Designing an antibody Fv against a UXT-like protein

The target is a UXT-like protein from Spirurina nematodes, and the sequence used may be just one domain of it. The site lies on helices that mix charged and nonpolar side chains. All structures and outcomes here are computed predictions, and none comes from an experiment.

Target sequence: MNRSPDECEKYRRFVSERLEVDLADVMKRLNAIVEEIRDYEVLQLAISKIKAAGVKESLETQVNIGRDIFCEAVIAKSDRVIVKLCADIFAELTLDRAEVFIEQRIKLLNLRACLLEKEAHSIRARIHLVLSSLEQLTALH

Starting Fv: VH: QVQLVQSGAEVKKPGSSVKVSCKASGYTFTRLVINWVRQAPGQGLEWIGQIIAGSGNTNYNAKFQGRVTITVDKSTTTAYMELSSLRSEDTAVYFCAGGNEYYSEGGFDYWGQGTTVTVSS VL: DIQMTQSPSSLSASVGDRVTITCKASQDIRSKLAWYQQKPGKAPKFLIYYARRRAWGVPDRFSGSGSGTDFTLTISSLQPEDFATYFCQQNYDTPYTFGQGTKLEIK

Numbering is sequential along each chain, not by an antibody scheme. Each round modifies the incumbent, the best design so far, and is compared with it.

1. What does heavy-chain Y27Q, in CDR-H1, do? Predicted affinity increases, and this variant becomes the incumbent. Tyr27 packed against target Glu20, whereas glutamine only grazes target Leu131. Heavy-chain Asn100 and Tyr103 now reach Glu20, and the heavy-chain Gln1 backbone hydrogen-bonds to target Ser132, although heavy-chain Thr28 loses its backbone bond to Glu20. Removing the ring may make room for other partners around that carboxylate.

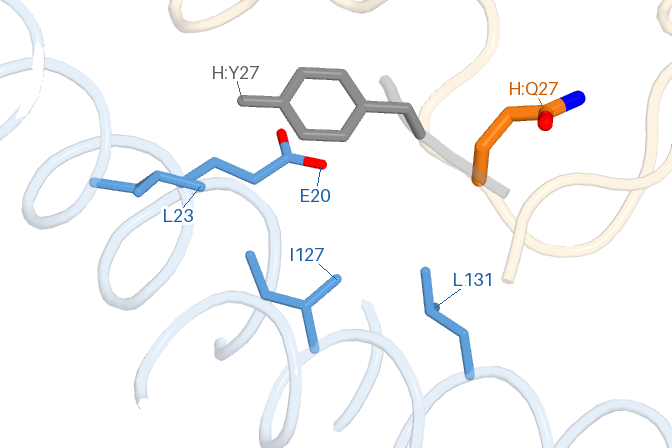
Heavy-chain Y27Q is shown with the old side chain gray, the new one orange, and target Glu20, Leu23, Ile127 and Leu131 blue. The close-ups each come from a single predicted structure, whose polar contacts are dashed; a bond that most other predictions lack is treated as absent in the text.

2. How does heavy-chain T28S in CDR-H1 fare alongside light-chain D28Y in CDR-L1? The pair is far inferior by the score and is dropped. The threonine hydrogen-bonded to target Glu20, and the aspartate formed a salt bridge with target Arg38. Serine keeps a hydroxyl while tyrosine gives up the charge, but the variant cannot be placed reliably, so neither substitution can be singled out.

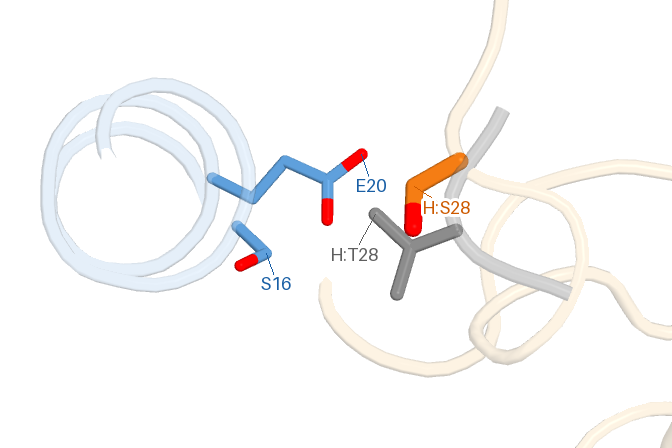
Heavy-chain T28S is drawn with target Ser16 and Glu20.

3. What follows from light-chain R52Y in CDR-L2? The modelled interaction gets much weaker, so arginine stays. Its salt bridge with target Glu41 gives way to tyrosine packing on target Val34 and Arg38. Light-chain Tyr50 gains a hydrogen bond to target Glu35, but light-chain Asp28 loses its bridge to Arg38, and light-chain Tyr49 leaves target Leu30. The ring seems to disturb its neighbors at this charged patch.

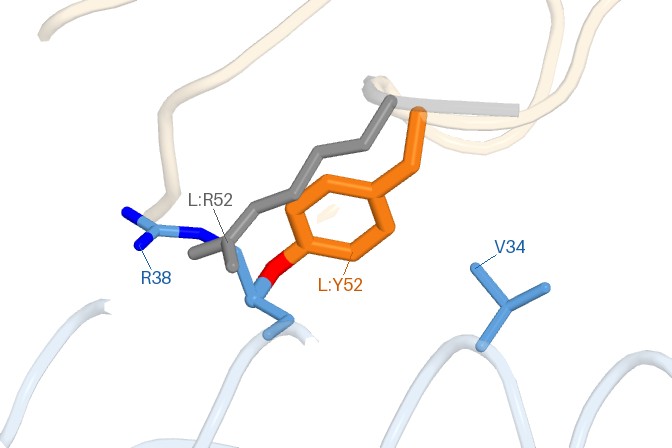
Light-chain R52Y appears with target Val34 and Arg38, the old binder laid onto the new pose.

4. What if heavy-chain Y102F in CDR-H3 is combined with light-chain Y49V in the framework? The variant underperforms in silico and is not kept. Tyr102 rested on target Ala24, and Tyr49 on target Met27 and Leu30. The Fv now adopts a different pose, with Phe102 against target Tyr11, Phe14, Leu129 and Val130, and Val49 without a stable partner. Lost aromatic packing at light-chain 49 could contribute, but its effect is not isolated.

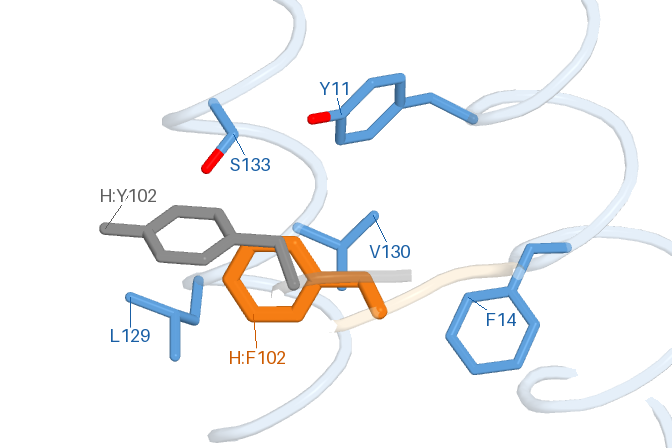
Heavy-chain Y102F is shown with target Tyr11, Phe14, Leu129 and Val130, the old binder overlaid on the new pose.

5. How does heavy-chain Y102D perform alone? Predicted affinity is essentially unchanged, and the incumbent stands. Aspartate packs on target Ala24 as tyrosine did. Heavy-chain Gln27 and Tyr103 gain packing, while heavy-chain Gln1 and Asn100 lose hydrogen bonds. This contact apparently does not require a ring.

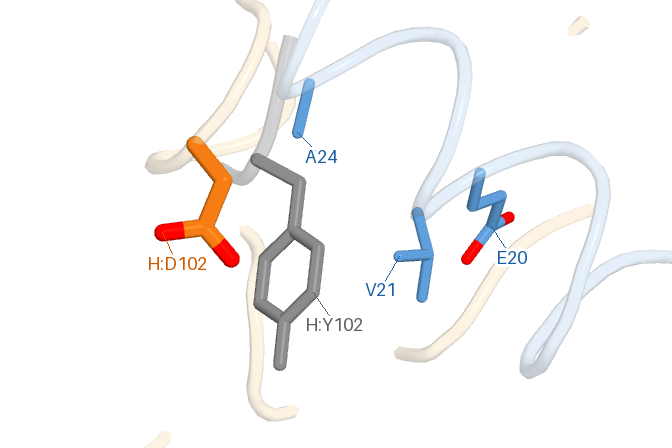
Heavy-chain Y102D sits beside target Glu20, Val21 and Ala24.

6. What comes of heavy-chain Y102S with heavy-chain D109F, both in CDR-H3? They are expected to reduce affinity sharply and are discarded. Tyr102 touched target Ala24 and Asp109 formed a salt bridge with target Arg124, but no dependable pose emerges for their replacements. Since position 102 tolerates aspartate, suspicion leans toward the bulky, uncharged Phe109, without proof.

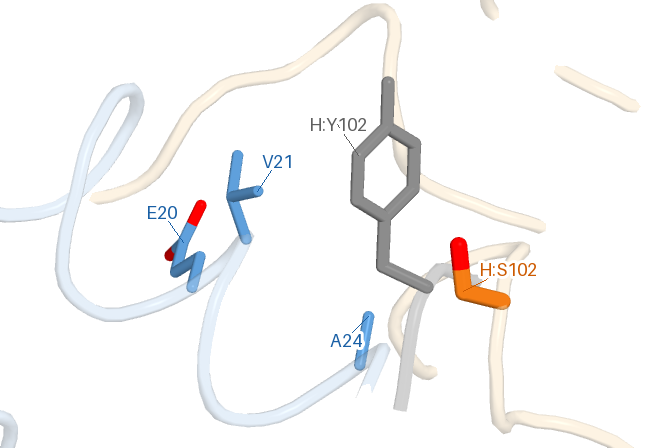
Heavy-chain Y102S is drawn with target Glu20, Val21 and Ala24.

7. How do heavy-chain Y103D in CDR-H3 and light-chain R52F fare together? Predicted affinity decreases steeply, and neither is retained. Tyr103 packed against target Glu20, Leu23 and Arg124, while Arg52 paired with target Glu41. The new complex is too uncertain to interpret. Aspartate would remove a broad surface and put negative charge near Glu20, and phenylalanine resembles the tyrosine of round 3, so either could be costly.

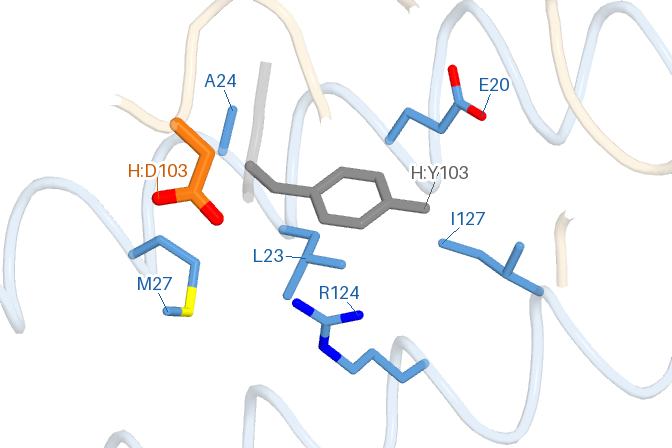
Heavy-chain Y103D appears with target Glu20, Leu23, Met27 and Arg124, the variant laid onto the earlier design's pose.

8. What about heavy-chain Y103L by itself? It underperforms badly in silico, so tyrosine remains. The packing on target Glu20, Leu23 and Arg124 gives way to no trustworthy pose. Leucine is hydrophobic but shorter, and neither flat nor hydroxyl-bearing, which suggests that this partly polar surface needs more than a nonpolar side chain.

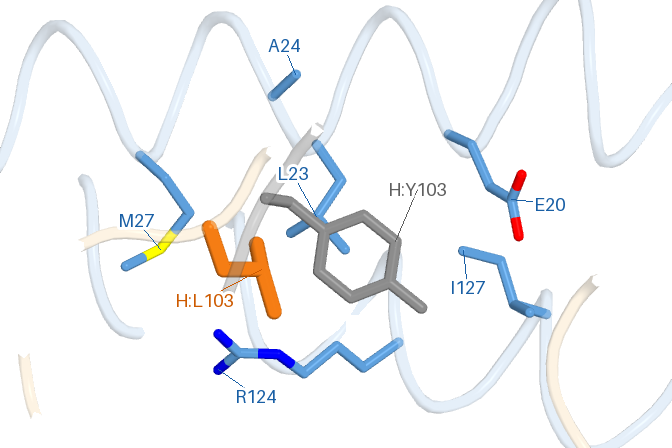
Heavy-chain Y103L is shown among target Glu20, Leu23, Met27 and Arg124.

9. What is the effect of heavy-chain D109E with light-chain R52K? The modelled interaction gets weaker, and the pair is set aside. Both charges survive, as do the respective salt bridges to target Arg124 and Glu41. Elsewhere, heavy-chain Thr28 and Tyr103 gain contacts while heavy-chain Gln1, Asn100 and Tyr102 lose some. Side-chain length and shape may matter, but the contacts offer no clear explanation.

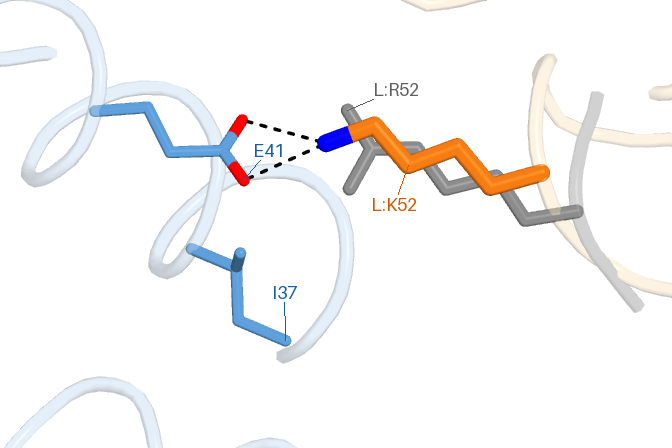
Light-chain R52K is drawn with target Ile37 and Glu41.

10. What happens with heavy-chain V33I in CDR-H1 and light-chain R53F in CDR-L2? This design is superior by the score and becomes the incumbent. Neither valine nor isoleucine holds a steady target contact. Arg53 bonded to target Asn110 and Glu117, whereas phenylalanine packs on target Leu30, Val34, Ala113 and Glu117. Light-chain Arg52 switches from Glu41 to Asn110, light-chain Lys32 gains a hydrogen bond to target Asn31, and heavy-chain Thr28 loses one to Glu20. A ring plausibly suits this largely nonpolar patch, though it is never tested without V33I.

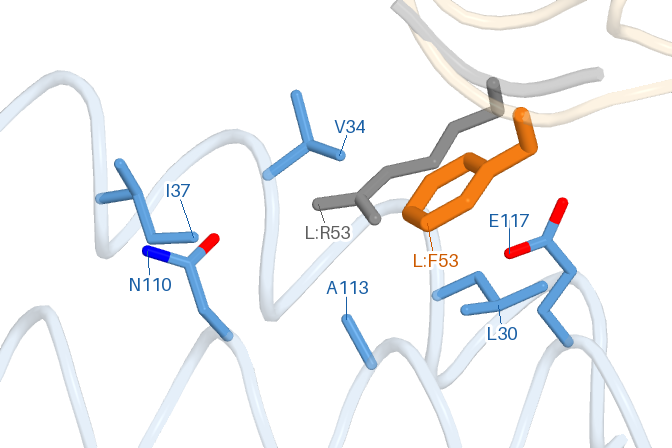
Light-chain R53F appears with target Leu30, Val34, Ala113 and Glu117.

11. Where do heavy-chain G26Y in CDR-H1 and light-chain D28E lead? Together they are expected to enhance affinity, and both are carried forward. Gly26 only brushed target Leu131, but tyrosine has the reach to hydrogen-bond to target Glu20. Glutamate preserves aspartate's salt bridge to target Arg38. Heavy-chain Gln27 also packs on target Arg12, and light-chain Arg30 adds contacts with target Glu35 and Arg38. Either substitution, or both, may be responsible.

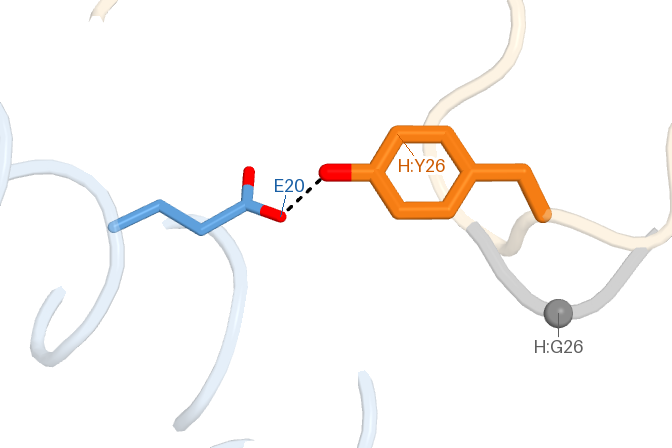
Heavy-chain G26Y is shown with target Glu20, the old binder superposed on the new pose.

12. What does heavy-chain E105Y, in CDR-H3, bring? The modelled interaction is about as strong as before, so the incumbent holds. Glutamate scarcely met target Asn31, while tyrosine packs on target Met27 and Arg124. Light-chain Tyr50 and Trp56 gain contacts, but heavy-chain Tyr102 leaves Ala24, and heavy-chain Tyr103 and Asp109 both lose Arg124. The gains and losses seem to cancel.

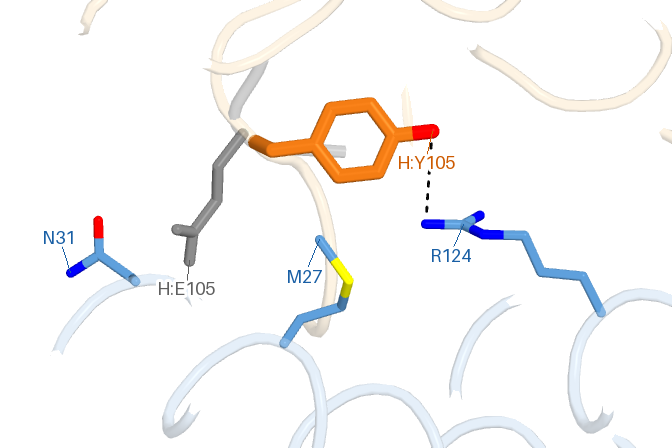
Heavy-chain E105Y is drawn with target Met27, Asn31 and Arg124.

13. And if heavy-chain E105Y is paired with light-chain T94Y in CDR-L3? Predicted affinity stays roughly level, and neither is adopted. Tyr105 replaces the glancing contact with packing on target Met27 and Asn31, while light-chain 94 has no lasting target contact before or after. Heavy-chain Tyr103 and light-chain Tyr50 gain hydrogen bonds, but heavy-chain Arg31, Asn100 and Tyr102 lose contacts, apparently another even trade.

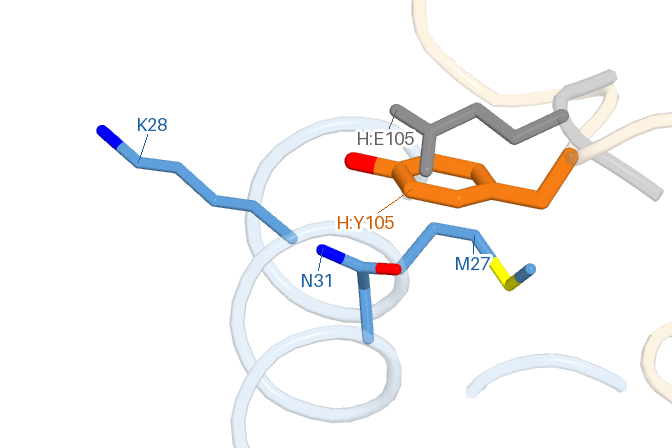
Heavy-chain E105Y appears beside target Met27, Lys28 and Asn31.

14. What results from heavy-chain D109Q with light-chain E28Q? The combination is inferior by the score and is dropped. Salt bridges to target Arg124 and Arg38, respectively, fade to marginal contacts, and heavy-chain Arg31, heavy-chain Tyr103 and light-chain Arg30 also lose interactions. Neutral amides probably complement these arginines less well than carboxylates, although the cost cannot be divided between the positions.

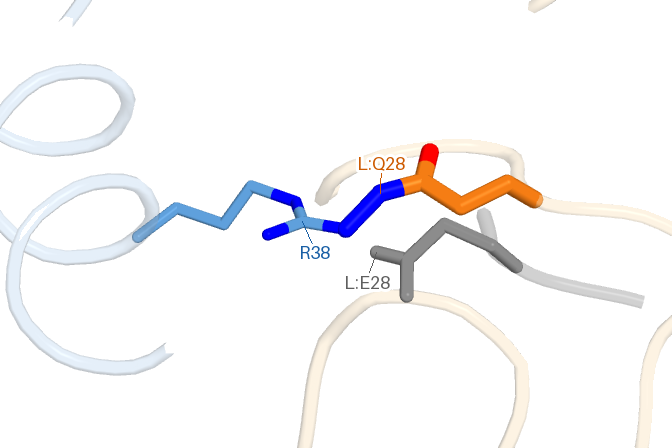
Light-chain E28Q is shown with target Arg38.

The best design overall comes from round 11 and carries heavy-chain G26Y, Y27Q and V33I with light-chain D28E and R53F. It far outperforms the starting Fv in silico, and its interface is predicted with confidence.

Final Fv: VH: QVQLVQSGAEVKKPGSSVKVSCKASYQTFTRLIINWVRQAPGQGLEWIGQIIAGSGNTNYNAKFQGRVTITVDKSTTTAYMELSSLRSEDTAVYFCAGGNEYYSEGGFDYWGQGTTVTVSS VL: DIQMTQSPSSLSASVGDRVTITCKASQEIRSKLAWYQQKPGKAPKFLIYYARFRAWGVPDRFSGSGSGTDFTLTISSLQPEDFATYFCQQNYDTPYTFGQGTKLEIK

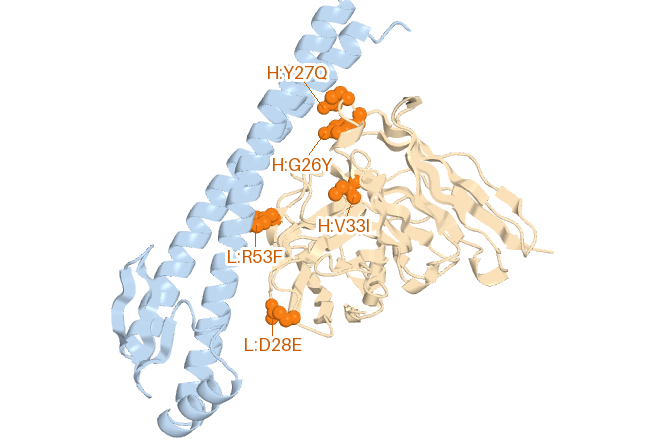
The final complex shows the target in pale blue, the binder in pale orange, and side chains that differ from the start as orange spheres.

The predictions favor surrounding target Glu20 with hydrogen-bond donors and positive charge, supplied by heavy-chain Tyr26, Thr28, Arg31 and Asn100, with glutamine rather than tyrosine at heavy-chain 27. They favor aromatic packing from heavy-chain Tyr103 over target Leu23, Met27 and Arg124, and probably from light-chain Phe53 over target Leu30, Val34 and Ala113. The preferred designs place acids at light-chain 28 and heavy-chain 109 opposite target Arg38 and Arg124, and light-chain Arg30 and Lys32 opposite target Glu35.

The clearest substitutions to avoid are leucine at heavy-chain 103 and tyrosine at light-chain 52, where every variant lacking arginine underperforms in silico. Paired substitutions also caution against neutralizing the two acids or shrinking light-chain Tyr49. Aspartate at heavy-chain 102 and tyrosine at heavy-chain 105 are tolerated, but offer no predicted gain.